Researcher: How does a nanobody grip a site where greasy helical side chains lie among acidic ones that are costly to strip of water? The target is a carrier domain-containing protein from Microbacteriaceae.

Target sequence: MEKDALLELVAEILEVEEASATETLEAQGWDSLANLAFIAEIDERLGVQIDADELAKAVTVDDLQALITAQS

Starting nanobody, numbered sequentially along the chain: EVQLVESGGRLVRTGGSLRLSCAASGSTSSIKIIGWFRQAPGKEREVVALIIGARDTTWHADFVKGRFTISRDNAKNTVYLQMNSLKPEDTAVYYCAAISGSSRHAYWGQGTQVTVSS

This is the structural model for those sequences.
């Protein structure tokens, strides 16, 4: 998934106008429910199964992008 | 709206087995992910197992792999958690939860207590 599209998805999950690629997910309000929403969306959009234990380790949007690639 | 009702929690001995049920009702066709969470006293709620998407792909946390199995009976709108080889560390309130969209809005049950004695 391209980074711009991923940033749009993150903003949608966070219910904000624009997500930051440089701030941490937690600083932007990302929580355990956001993890579930992310898993559901990546499955729907890409057919990729995100491991929830690995997702719990993600700190930034770049980490989310790497995880999608790794679990593709 | 979705309603979730957990059942099956009880006291069991170490090494025992238990099956939890989560009955879903309401707008259940909109559910994209459903699963089990648990919260032990003084600890954060943690994900145990999930069923993801229309293909019912299952995921289990590493700390339960080989011991717990999530499954679903679509005819009954019921999700199960088969818990084998139970340990005192599995003692917690077990919650069923569902996500029905891209938002962070989740539906939660009221929880069912599982207690594993030594």
């Amino acid at each position: 998934m391209e980074k711009d599209a991923l940033l749009e998805l993150v903003a949608e999950i966070l219910e904000v106008e624009e997500a930051s690629a440089t701030e941490t997910l937690e600083a932007q309000g990302w929580d355990s429910l956001a993890n579930l929403a992310f898993i559901a969306e990546i499955d729907e959009r890409l057919g990729v199964q995100i491991d929830a234990d690995e997702l719990a380790k993600a700190v930034t949007v770049d980490d989310l992008q790497a995880l999608i690639t790794a679990q593709s | 709206e979705v309603q979730l009702v957990e059942s099956g929690g009880r006291l069991v001995r170490t090494g025992g087995s238990l099956r939890l049920s989560c009955a879903a009702s309401g707008s259940t066709s909109s559910i994209k992910i459903i699963g089990w969470f648990r919260q032990a006293p003084g600890k954060e709620r943690e994900v145990v197992a999930l069923i993801i998407g229309a293909r019912d792909t299952t995921w289990h946390a590493d700390f339960v792999k080989g011991r717990f199995t999530i499954s679903r009976d679509n005819a009954k709108n019921t999700v199960y958690l088969q818990m084998n080889s139970l340990k005192p560390e599995d003692t917690a309130v077990y919650y069923c939860a569902a996500i029905s969209g891209s938002s962070r809005h989740a539906y939660w049950g009221q929880g069912t207590q599982v207690t594993v004695s030594s």

Modeller: Every structure and outcome here comes from prediction, not from measurement. Initially, binder Ile33, Phe37, Leu50, Ile52 and Ile99 cover the target's Leu36, Ile39 and Ala40, while binder Lys32, Arg55 and Arg104 pair with surrounding acids.

Researcher: What does alanine in place of the binder's Ser102, in CDR3, do?

Modeller: Predicted binding is essentially unchanged, so the starting design remains the incumbent. A hydrogen bond to target Glu12 gives way to packing, and a backbone hydrogen bond to target Glu41 appears. The hydroxyl seems dispensable.

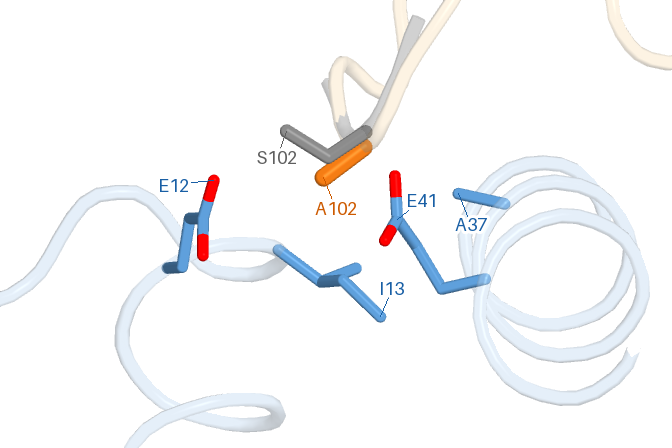
Alanine (orange) in place of Ser102 (gray), with target Glu12, Ile13, Ala37 and Glu41 in blue. Dashes in these pictures mark polar contacts in a single prediction; the text counts only contacts that most of the models share.

Researcher: And asparagine in place of Lys32, tyrosines in place of Arg55 and Thr57, and arginine in place of Ser102?

Modeller: This variant underperforms in silico and cannot be placed reliably. Removing the salt-bridge partners of target Glu41, Asp43 and Glu44 may contribute, but no substitution is isolated.

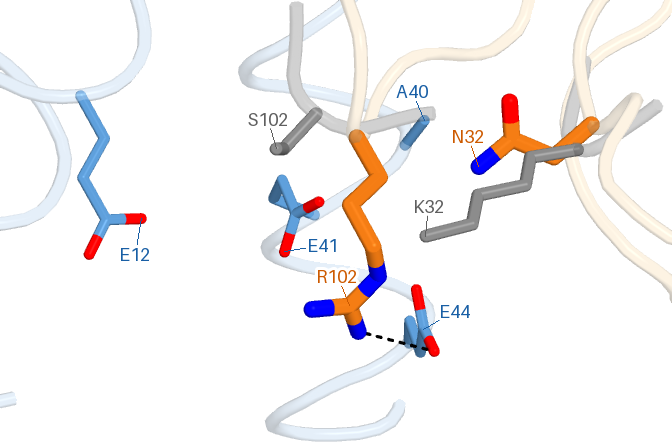
Arginine in place of Ser102 and asparagine in place of Lys32, near target Glu12, Glu41 and Glu44.

Researcher: Leucine in place of Ile52, in CDR2?

Modeller: It is predicted to bind more weakly. Both isomers rest against target Ile39 and Asp43, so the contacts do not explain the difference.

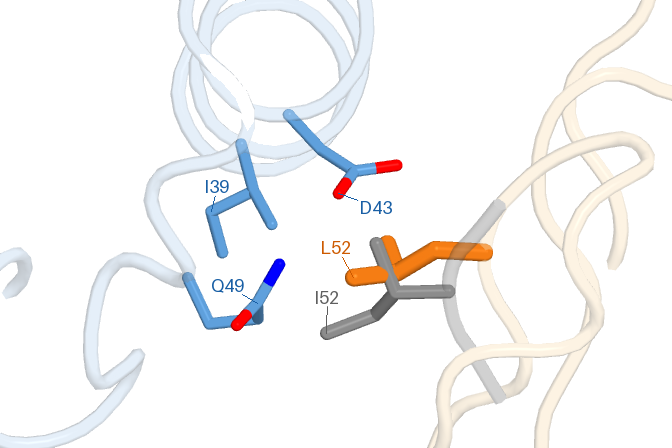
Leucine in place of Ile52, beside target Ile39, Asp43 and Gln49.

Researcher: What about aspartate in place of Ile33, leucine in place of Arg55, tyrosine in place of Arg104 and isoleucine in place of His105?

Modeller: That is expected to be a far weaker binder, and its pose is uncertain. It removes arginines paired with target Asp43 and Asp31 and puts charge where isoleucine met target Ile39 and Ala40. Either could hurt.

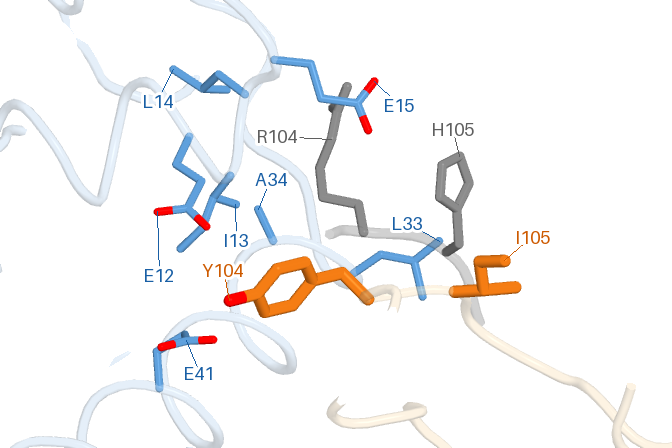
Tyrosine in place of Arg104 and isoleucine in place of His105, overlaid on the earlier pose near target Ile13, Glu15 and Leu33.

Researcher: Isoleucine in place of Arg55, alone?

Modeller: The substitution is predicted to diminish binding. CDR2 loses its salt bridge to target Asp43, and isoleucine finds no lasting partner, suggesting that this acidic edge favors the arginine.

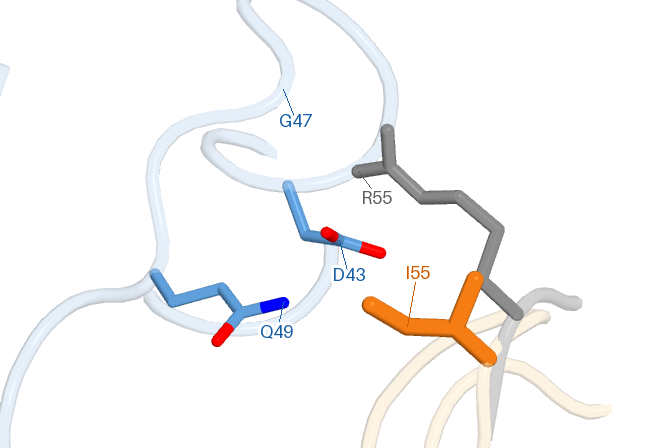
Isoleucine in place of Arg55, with target Asp43, Gly47 and Gln49.

Researcher: Glycine in place of neighboring Asp56?

Modeller: It performs about equally in silico and is not kept. Neither residue steadily touches the target, although binder Arg104 loses contact with target Gly29, Leu33 and Ala34.

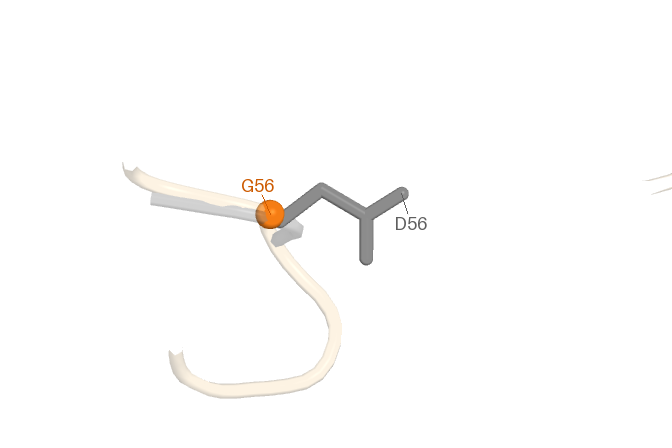
Glycine in place of Asp56, with no target residue near enough to draw.

Researcher: Valine in place of Ser102?

Modeller: This variant is predicted to bind more tightly and becomes the incumbent. Valine gives up the hydrogen bond to target Glu12 and lies against Glu12 and Glu41. Binder Ile99 now reaches target Ala37, and binder Ser103 hydrogen-bonds to target Glu15, though binder Arg104 loses some contact with target Ile13. Since alanine makes no difference, valine's extra bulk, perhaps against the glutamates' carbon stems, probably matters more than losing the hydroxyl.

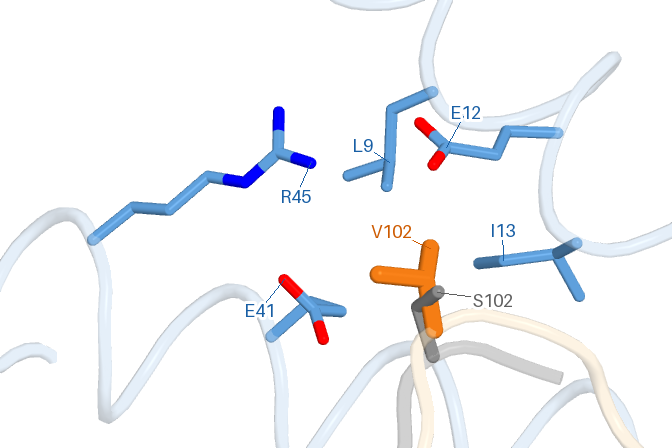
Valine in place of Ser102, among target Leu9, Glu12, Ile13 and Glu41.

Researcher: How about histidines in place of Lys32 and Arg104, serine in place of Ile52 and lysine in place of Arg55?

Modeller: The combination underperforms badly in silico, with no dependable pose. Mostly neutral histidines would poorly replace the salt bridges to target Asp31, Glu41 and Glu44, and serine offers target Ile39 little surface, but their shares are unknown.

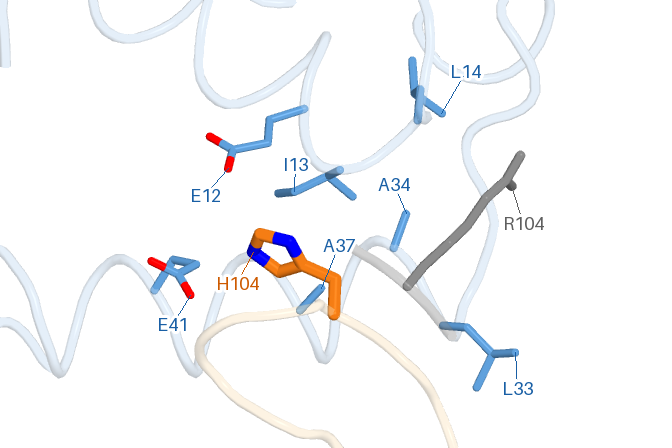
Histidine in place of Arg104, overlaid on the earlier pose near target Ile13, Leu33 and Ala34.

Researcher: And histidine in place of Arg104 by itself?

Modeller: It is expected to be a weaker binder. Arginine pairs with target Asp31, hydrogen-bonds to the Gly29 backbone and lies along Leu33 and Ala34. Histidine engages only target Ile13, and binder Lys32 loses its bridge to target Glu41. The ring apparently covers this patch less well.

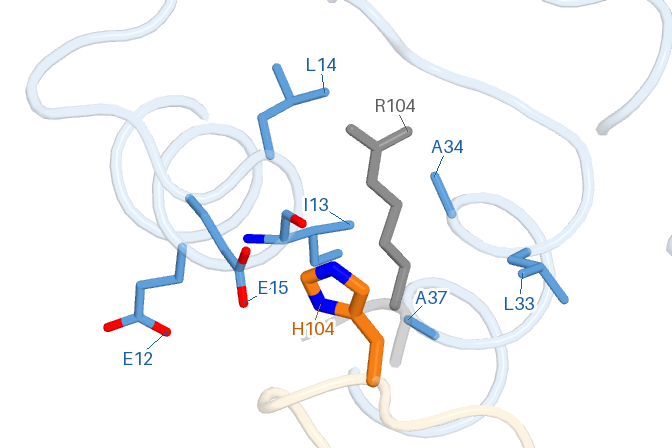
Histidine in place of Arg104, with target Ile13, Glu15, Leu33 and Ala34.

Researcher: Methionine in place of Ile33, in CDR1?

Modeller: Weaker binding is predicted. Isoleucine touches target Leu36, Ile39 and Ala40, whereas methionine keeps only Leu36, and CDR3 contacts with target Glu15 disappear. A branched side chain may fit this helix face better than a long, flexible one.

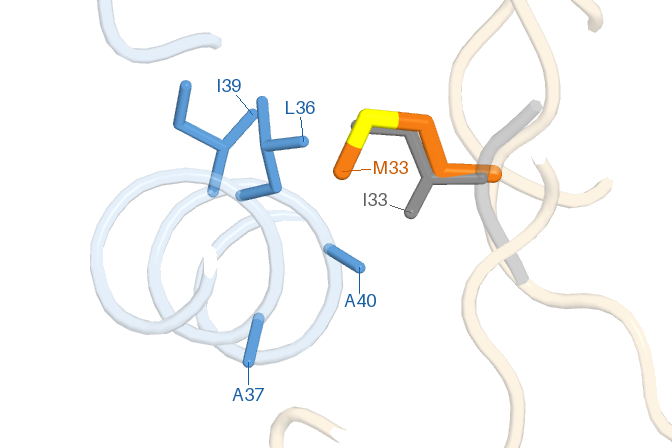
Methionine in place of Ile33, facing target Leu36, Ile39 and Ala40.

Researcher: Take asparagine in place of Arg55, lysine in place of Ser100, and serines in place of Gly101 and Val102.

Modeller: Together they are predicted to diminish binding sharply. Binder Ser102 regains its hydrogen bond to target Glu12, but the new asparagine and lysine find no steady partners. Binder Lys32, Ile52 and Ile99 lose target Glu41, Asp43 and Ala37, respectively. Undoing the valine plausibly explains part of the drop.

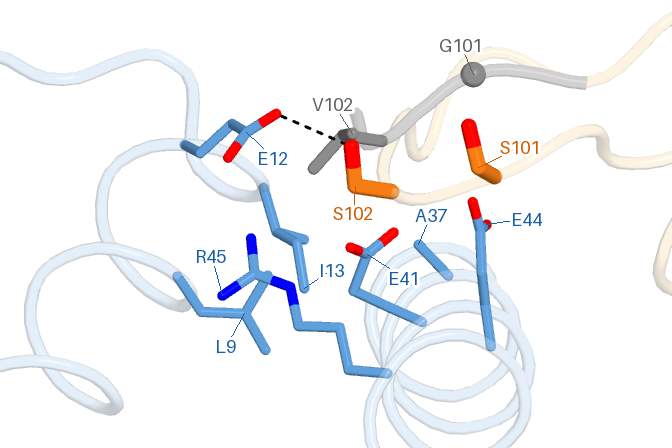
Serines in place of Val102 and Gly101, near target Glu12, Glu41 and Glu44.

Researcher: Isoleucine in place of Leu50, lysines in place of Arg55 and Gly101, and glycine in place of Arg104?

Modeller: This variant is predicted to bind much more weakly, and its placement is unresolved. Glycine has no side chain to cover target Leu33 and Ala34, and isoleucine might disturb the fit against target Leu36, though neither cause is established.

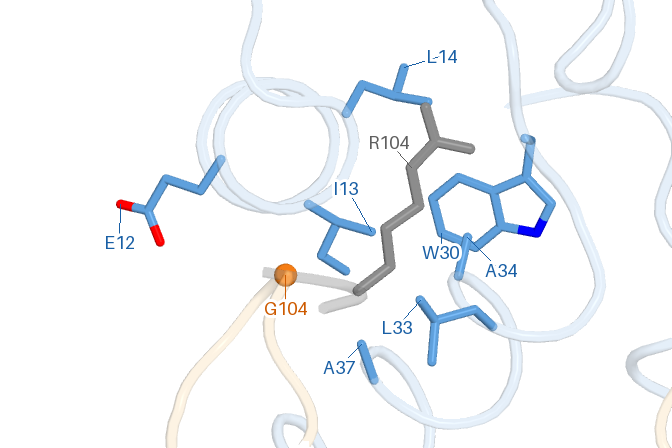
Glycine in place of Arg104, near target Ile13, Trp30, Leu33 and Ala34.

Researcher: Leucines in place of Ile33 and Ser100, threonine in place of Ser103 and proline in place of Arg104?

Modeller: The set outperforms the incumbent in silico, and all four carry forward. Binder Leu33 preserves the packing with target Leu36, Ile39 and Ala40, while binder Leu100 makes no steady contact. Threonine still touches target Glu15, without serine's hydrogen bond. Proline forfeits the salt bridge to target Asp31 but sits against target Ile13 and Leu33. It may stiffen CDR3 while covering nonpolar surface, but no single substitution can take the credit.

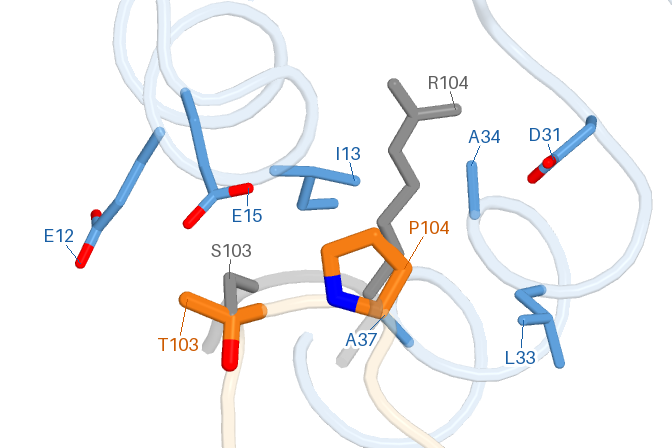
Proline in place of Arg104 and threonine in place of Ser103, beside target Ile13, Glu15, Asp31 and Leu33.

Researcher: What of leucines in place of Lys32 and Arg55, serine in place of Gly101 and alanine in place of Val102?

Modeller: A much weaker binder is expected, and no trustworthy pose emerges. Leucine cannot reproduce lysine's salt bridges to target Glu41 and Glu44, and alanine offers target Glu12 and Ile13 less bulk. These losses may compound.

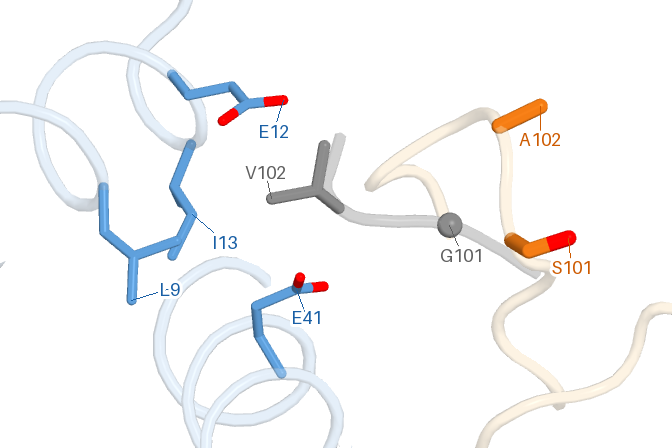
Alanine in place of Val102 and serine in place of Gly101, overlaid on the earlier pose near target Glu12, Ile13 and Glu41.

Researcher: Glycine in place of Asp56, on this incumbent?

Modeller: Here it is predicted to boost binding, and it is kept. The position still has no steady partner, and binder Val102 loses target Ile13, so contacts do not explain the gain. Less negative charge or a freer backbone might help, but the earlier neutral result suggests that any benefit depends on the other substitutions.

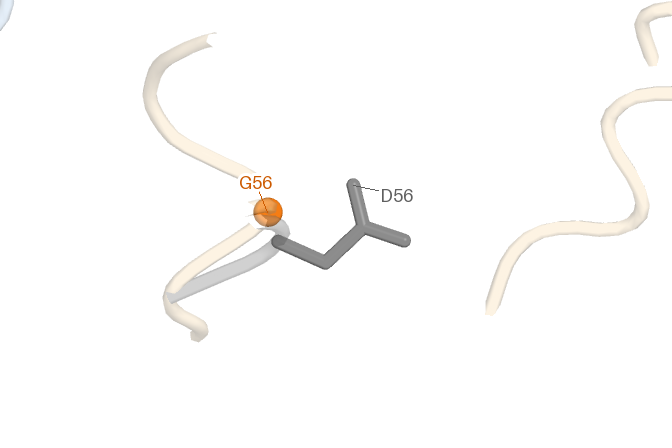
Glycine in place of Asp56, with no target residue within drawing range.

Researcher: Proline in place of the binder's Leu33?

Modeller: It underperforms heavily in silico, leaving no convincing pose. Proline lacks leucine's reach toward target Leu36, Ile39 and Ala40, and its ring may distort CDR1.

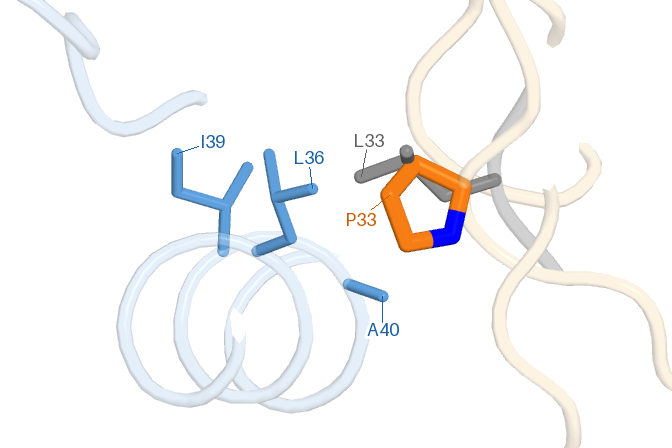
Proline in place of binder Leu33, opposite target Leu36, Ile39 and Ala40.

Researcher: Which design is best overall?

Modeller: The nanobody carrying Leu33, Gly56, Leu100, Val102, Thr103 and Pro104. It is predicted to bind far more tightly than the start, with a confidently modelled interface.

Final sequence: EVQLVESGGRLVRTGGSLRLSCAASGSTSSIKLIGWFRQAPGKEREVVALIIGARGTTWHADFVKGRFTISRDNAKNTVYLQMNSLKPEDTAVYYCAAILGVTPHAYWGQGTQVTVSS

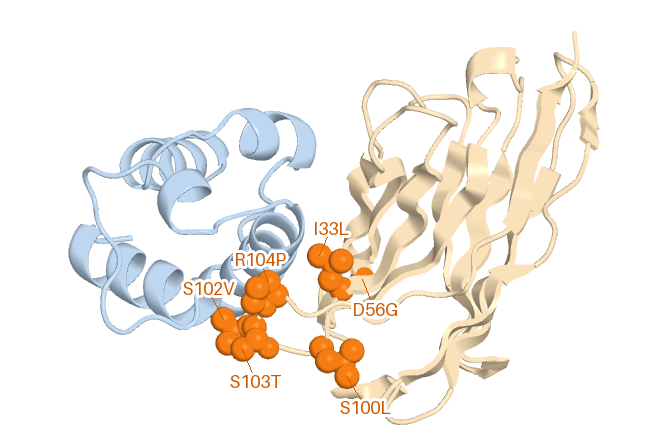
The final complex, with the target pale blue, the binder pale orange and side chains that differ from the start as orange spheres.

Researcher: So what does this target want from a binder?

Modeller: The predictions favor a hydrophobic center, with binder Leu33, Phe37, Leu50, Ile52 and Ile99 over target Leu36, Ile39 and Ala40. Beside it, they favor binder Lys32 and Arg55 against target Glu44 and Asp43. Binder Trp59 lies along target Asp51 to Asp53, though no variant tests it. In CDR3, they favor valine at 102 and, alongside its companion substitutions, proline at 104 over target Ile13, Leu33 and Ala34. In that setting, glycine suits binder position 56.

They disfavor methionine or proline at binder position 33, leucine at 52, isoleucine at 55, histidine at 104, and combinations that strip several basic side chains from the interface.